User: What is the target, and where does the antibody sit?

Expert: It is an ACT domain-containing protein from Streptosporangiales, possibly just one domain of it. The site combines helical surface with acidic loops. Every structure and outcome here is computed, with nothing measured.

User: The binder is an Fv with heavy (HC) and light (LC) chains, each numbered sequentially.

Target: MLAGRLDVAARLERRARSVRGRPGVTVPPPRVMILADASRTATVIEVRAHDRPGLLWRVGQALGSCGLQVRAAQVDTLGAEAVDVFYVVDEEGLPLEDPAALAAVREEVLAALR

Starting Fv: VH: QVQLQQSGPELVRPGASVKMSCKASGYTFTSSIMHWVKQRPGQALEWIGMIEPRRDKATLNQKFRGKATLNVDKSSNTAYMQLSSLTSEDSAVYYCARWTIPDSYWGQGTTLTVSS VL: DIQMTQSPASLSASVGETVTITCRASENVYSGLTWYQQKQGKSPQLLVYNANNLAEGVPSRFSGSGSGTQFSLKINSLQPEDFGGYFCQHQFDLPFTFGGGTKLEVK

Expert: Residues marked HC or LC are the binder's, and unmarked ones are the target's. Each mutant is built on and compared with the working design, the best so far.

User: Good or bad for binding: HC H35M+I101Y? HC His35 grazes Ala100, and HC Ile101 packs against Pro99.

Expert: Predicted to be very bad. No reliable pose emerges. Tyrosine may be too bulky beside Pro99, but either mutation could be responsible.

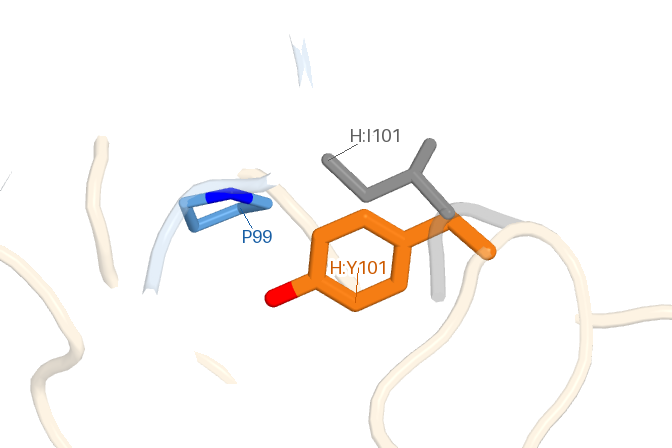
HC I101Y overlaid on the earlier pose near Pro99, with the old side chain gray, the new orange and target residues blue. Only one of the repeated predictions is pictured each time, with dashes for its possible hydrogen bonds; the discussion ignores those that don't recur across predictions.

User: LC Tyr30 rests on Met33, and LC Phe92 on Arg106. What would you expect from LC Y30W+F92Y?

Expert: Probably much weaker binding. The complex cannot be placed confidently, so perhaps one of these spots has no room for a larger aromatic.

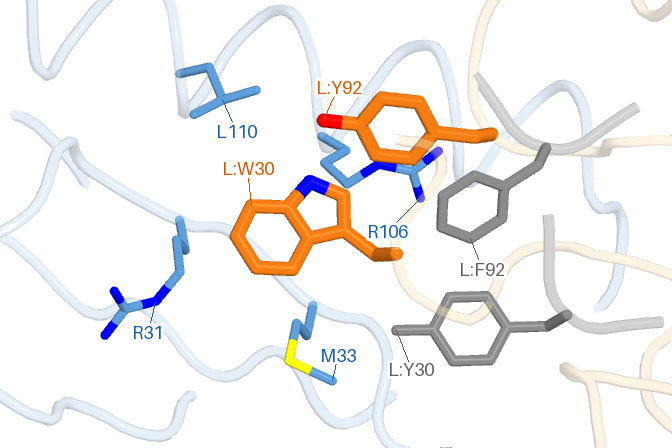
LC Y30W+F92Y with Arg31, Met33, Arg106 and Leu110.

User: HC Ile33 covers Ala100 and Ala101, and LC Leu94 covers Ala103 and Ala104. HC Arg55 touches Cys66 and hydrogen-bonds to Ser65's backbone. Summarise the consequence of HC I33V+R55K + LC L94F.

Expert: Greatly reduced binding is predicted, with no dependable pose. Lysine keeps the charge but lacks arginine's reach, and both hydrophobic contacts change shape, so the cause is unresolved.

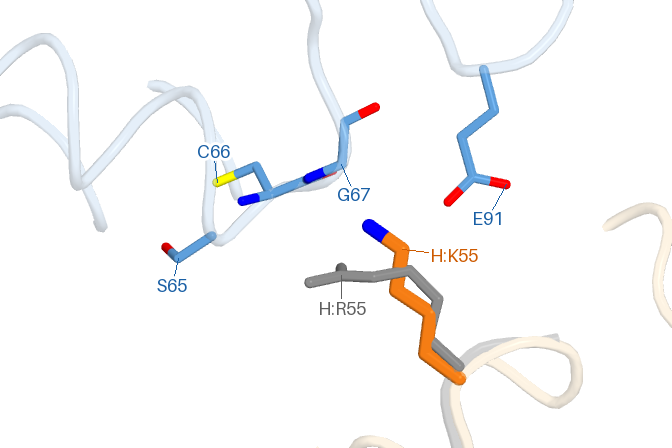
HC R55K overlaid on the earlier pose near Ser65, Cys66 and Glu91.

User: Suppose HC S31R+W99L + LC N53K are introduced. HC Trp99 brushes Asp98, and the other two have no steady contact. What happens?

Expert: Binding would likely improve greatly, and this becomes the working design. HC Arg31 meets Glu92, HC Leu99 brushes Asp98 and Pro99, and LC Lys53 stays out of contact. HC Arg54 gains a salt bridge to Glu91, and LC Phe96 reaches Pro99. Positive charge plausibly suits this acidic loop, though no mutation is isolated.

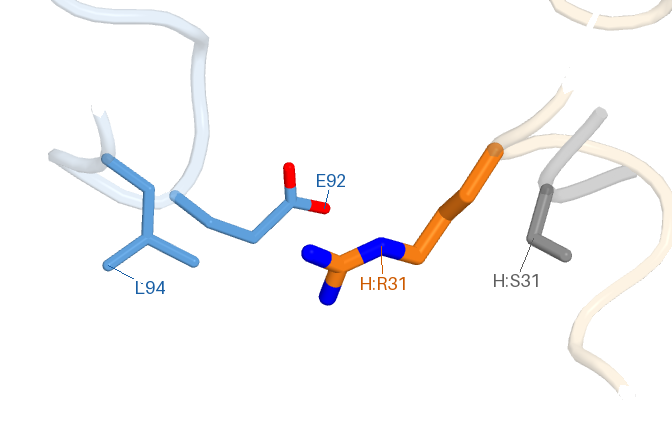
HC S31R with Glu92 and Leu94.

User: Neither LC Val29 nor LC Gly32 steadily touches the target. Would LC V29I+G32L be a gain or a loss?

Expert: A predicted gain, so both join the working design. Neither new residue makes steady contact, but HC Met50 now meets Ala100, and LC Leu94 rests on Ala104. The larger side chains may brace the binder's loops, though contacts alone don't explain it.

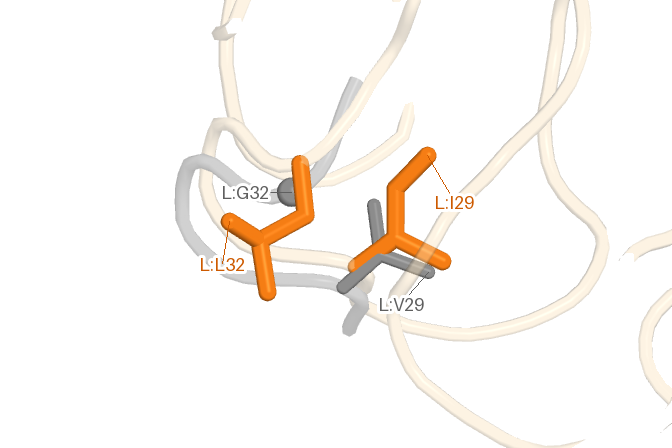
LC V29I+G32L, with no target residue near enough to draw.

User: HC Arg31 now salt-bridges Glu92. LC Gln91 touches Pro99, and LC Phe96 spans Pro99, Ala100 and Ala103. Good or bad: HC R31N + LC Q91W+F96Y?

Expert: Very bad, by prediction. HC Asn31 keeps only a hydrogen bond to Glu92. LC Trp91 covers Pro99 and Ala100, while LC Tyr96 and HC Ile101 lose Pro99, and HC Lys57 loses its salt bridge to Glu108. Lost charge and crowding may both contribute.

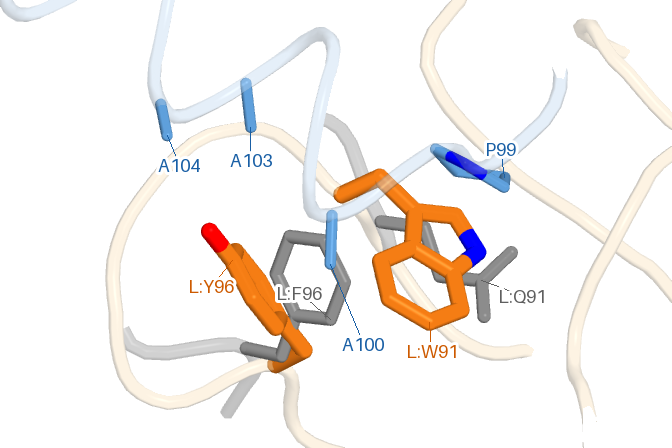
LC Q91W+F96Y with Pro99, Ala100, Ala103 and Ala104.

User: HC Ile101 sits on Pro99, and LC Ser31 has no steady partner. What should HC I101V + LC S31N do?

Expert: Probably nothing much, so the working design stays. HC Val101 still reaches Pro99, suggesting a smaller branched side chain suffices, and LC Asn31 finds no partner either.

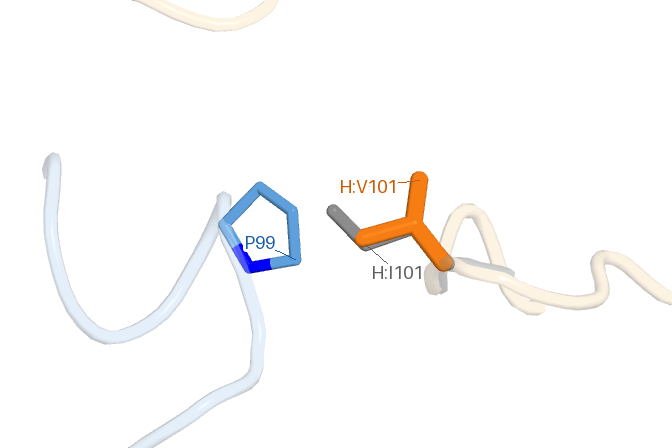
HC I101V with Pro99.

User: Summarise HC R55F+L99R + LC F96Y. The old residues respectively hold Ser65 and Cys66, graze Asp98 and Pro99, and cover Pro99, Ala100 and Ala103.

Expert: Sharply reduced binding is expected, and no trustworthy pose forms. Phenylalanine cannot supply arginine's hydrogen bond, while the other mutations put polar groups near a nonpolar patch. Any could matter.

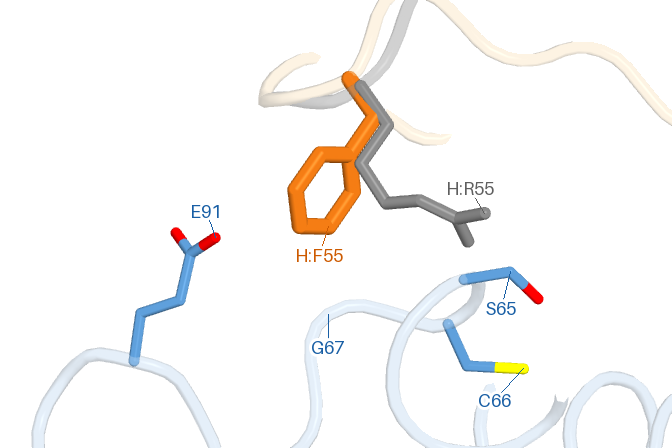
HC R55F overlaid on the earlier pose near Ser65, Cys66 and Glu91.

User: Suppose we introduce HC S32R+H35V+R55F. HC Ser32 skims Asp98, HC His35 skims Ala100, and HC Arg55 bonds to Ser65.

Expert: Binding would probably weaken greatly. HC Arg32 gains a salt bridge to Glu97, but HC Val35 loses contact, HC Phe55 only grazes Cys66 and Gly67, and the Glu108 bridge disappears. One new charge pair apparently cannot offset those losses.

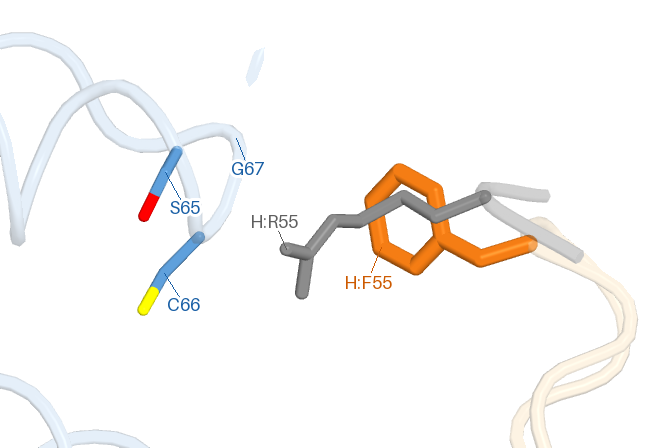
HC R55F with Ser65, Cys66 and Gly67.

User: Gain or loss: HC R55H+T100A + LC L94V? The old residues respectively hold Ser65 and Cys66, brush Asp98 and Pro99, and cover Ala103 and Ala104.

Expert: A large predicted loss. The pose shifts and HC Ala100 meets Glu97, while HC His55 and LC Val94 lose contact, perhaps being too short. The salt bridges to Arg106 and Glu108 both break.

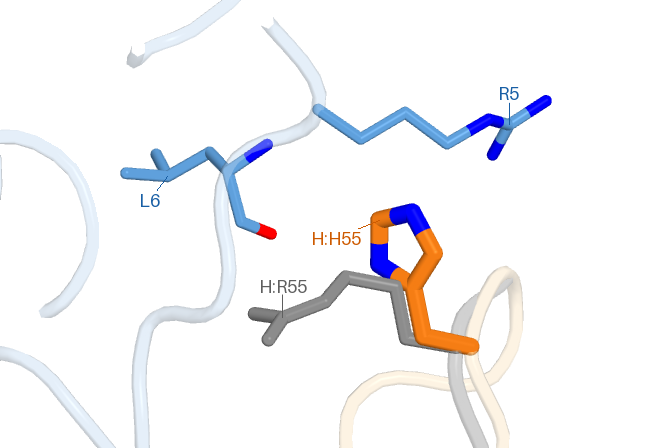
HC R55H, with the old binder overlaid on the new pose, near Arg5 and Leu6.

User: HC Asp103 has no steady contact, and LC Asp93 salt-bridges Arg106. Good or bad: HC D103S + LC D93S?

Expert: Predicted to be bad. HC Ser103 remains out of contact, and LC Ser93 merely skims Ala103. The Arg106 and Glu108 bridges both go, which may contribute, although LC Phe92 gains a backbone hydrogen bond to Arg106.

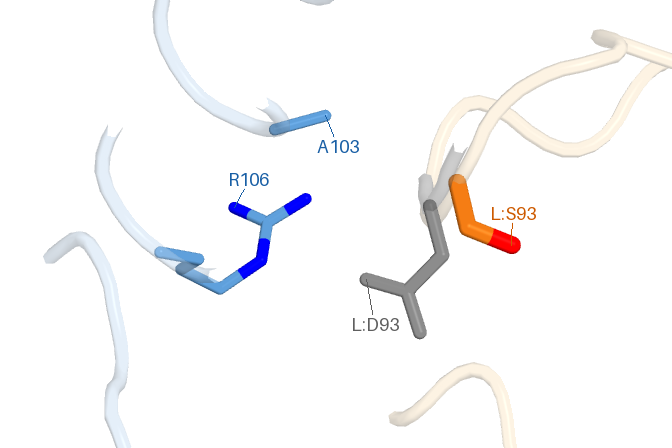
LC D93S with Ala103 and Arg106.

User: HC Ile33 lies on Ala100 and Ala101, and HC Leu99 grazes Asp98 and Pro99. What do you expect of HC I33V+L99G?

Expert: Probably weaker binding. HC Val33 trades Ala100 for Asp98, HC Gly99 keeps the faint contacts, and the Glu108 bridge is lost. Smaller residues may let the binder slip along the helix.

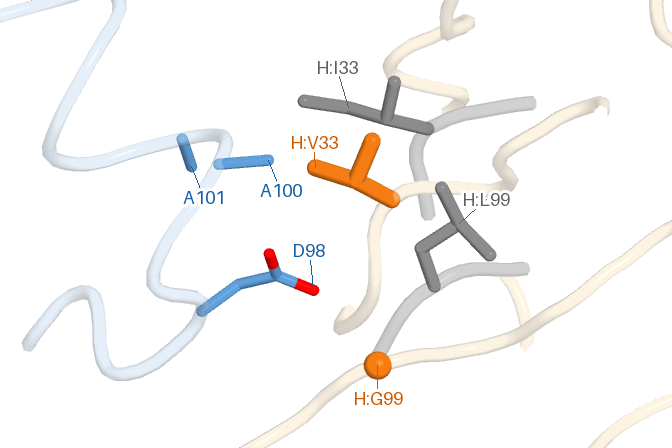
HC I33V+L99G with Asp98, Ala100 and Ala101.

User: HC Lys57 pairs with Glu108, LC Asp93 pairs with Arg106, and HC Leu99 brushes Asp98 and Pro99. Summarise HC K57R+L99G + LC D93T.

Expert: Predicted binding is greatly reduced. HC Arg57 only brushes Ser65, LC Thr93 skims Ala103 and Glu107, and HC Ile33 leaves Ala100. Both salt bridges vanish, so keeping a positive charge at HC 57 seems insufficient here.

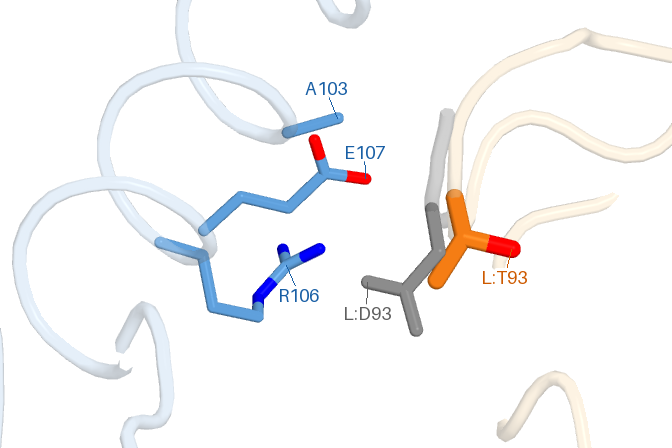
LC D93T with Ala103, Arg106 and Glu107.

User: Suppose HC I101V + LC D93E+F96H go in. The old residues respectively touch Pro99, bridge to Arg106, and cover Pro99, Ala100 and Ala103.

Expert: Binding would likely weaken a lot. LC Glu93 keeps the bridge, but LC His96 loses Ala103, LC Leu94 leaves both its alanines, and HC Val101 swaps Pro99 for a backbone bond to Glu97. Since valine was tolerated earlier, suspicion falls on the LC pair, particularly the polar histidine.

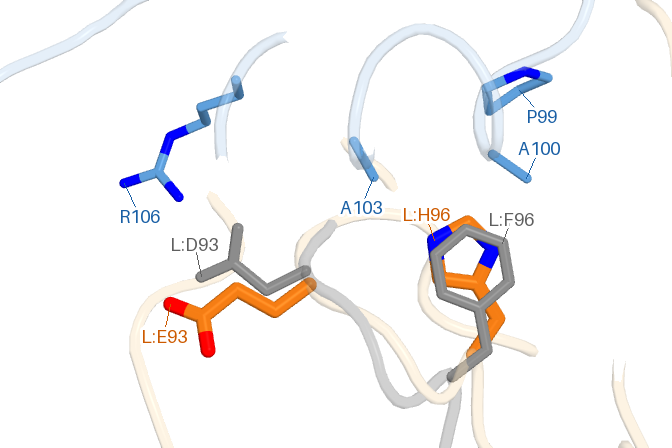
LC D93E+F96H with Pro99, Ala100, Ala103 and Arg106.

User: HC Pro102 has no steady contact, and LC Asp93 pairs with Arg106. Gain or loss: HC P102N + LC D93S?

Expert: Neither, by prediction, so the working design stays. HC Asn102 finds no partner, and LC Ser93 grazes Ala103 and Glu107. The pose shifts, with HC Ile33 leaving its alanines and joining HC His35 at Asp98. That may compensate, so the Arg106 bridge seems dispensable in some settings.

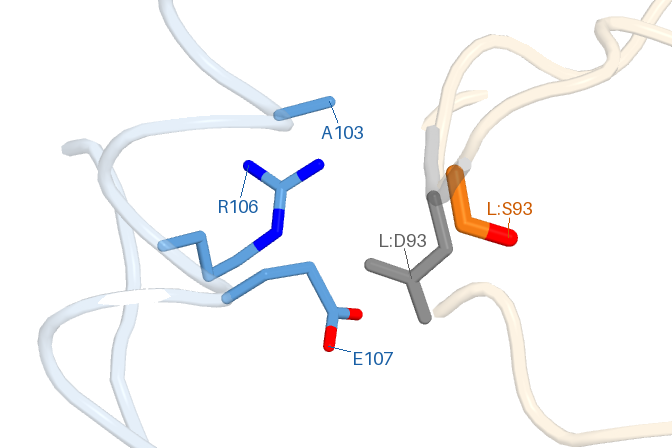
LC D93S with Ala103, Arg106 and Glu107.

User: Good or bad: HC H35W+R55F+T100K? The old residues respectively skim Ala100, hold Ser65 and Cys66, and skim Asp98 and Pro99.

Expert: Very bad in the prediction, with no credible pose. Tryptophan may crowd the helix and phenylalanine forfeits the Ser65 bond, but their effects cannot be separated from the lysine's.

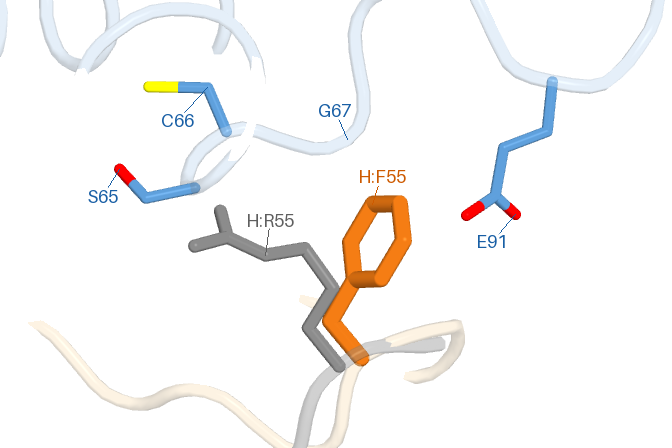
HC R55F overlaid on the earlier pose near Ser65, Cys66 and Glu91.

User: Which design is best overall?

Expert: The one carrying HC S31R+W99L + LC V29I+G32L+N53K. It is predicted to bind far better than the start, with a confidently modelled interface.

Its sequence: VH: QVQLQQSGPELVRPGASVKMSCKASGYTFTRSIMHWVKQRPGQALEWIGMIEPRRDKATLNQKFRGKATLNVDKSSNTAYMQLSSLTSEDSAVYYCARLTIPDSYWGQGTTLTVSS VL: DIQMTQSPASLSASVGETVTITCRASENIYSLLTWYQQKQGKSPQLLVYNANKLAEGVPSRFSGSGSGTQFSLKINSLQPEDFGGYFCQHQFDLPFTFGGGTKLEVK

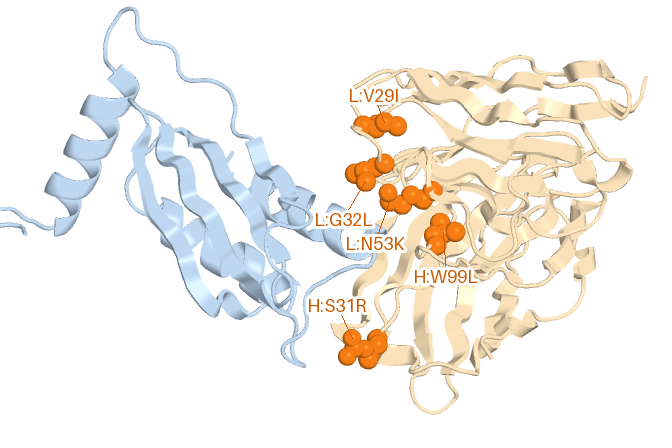
The final complex, target pale blue and binder pale orange, with mutated side chains as orange spheres.

User: What does this target want from a binder?

Expert: The predictions favor nonpolar cover over Pro99, Ala100, Ala101, Ala103 and Ala104, supplied by HC Ile33, HC Met50, HC Ile101 (or valine), LC Leu94 and LC Phe96. Around that, they favor HC Arg31 and HC Arg54 facing Glu92 and Glu91, HC Lys57 facing Glu108, and HC Arg55 bonding to Ser65's backbone. LC Phe92 and LC Asp93 meet Arg106, though the aspartate is sometimes replaceable.

They disfavor bulkier rings or added polarity over the alanine patch, and glycine at HC 99. Every mutant replacing HC His35, HC Arg55, LC Leu94 or LC Phe96 fares far worse in prediction, though always alongside other mutations, so keeping those residues is the cautious choice.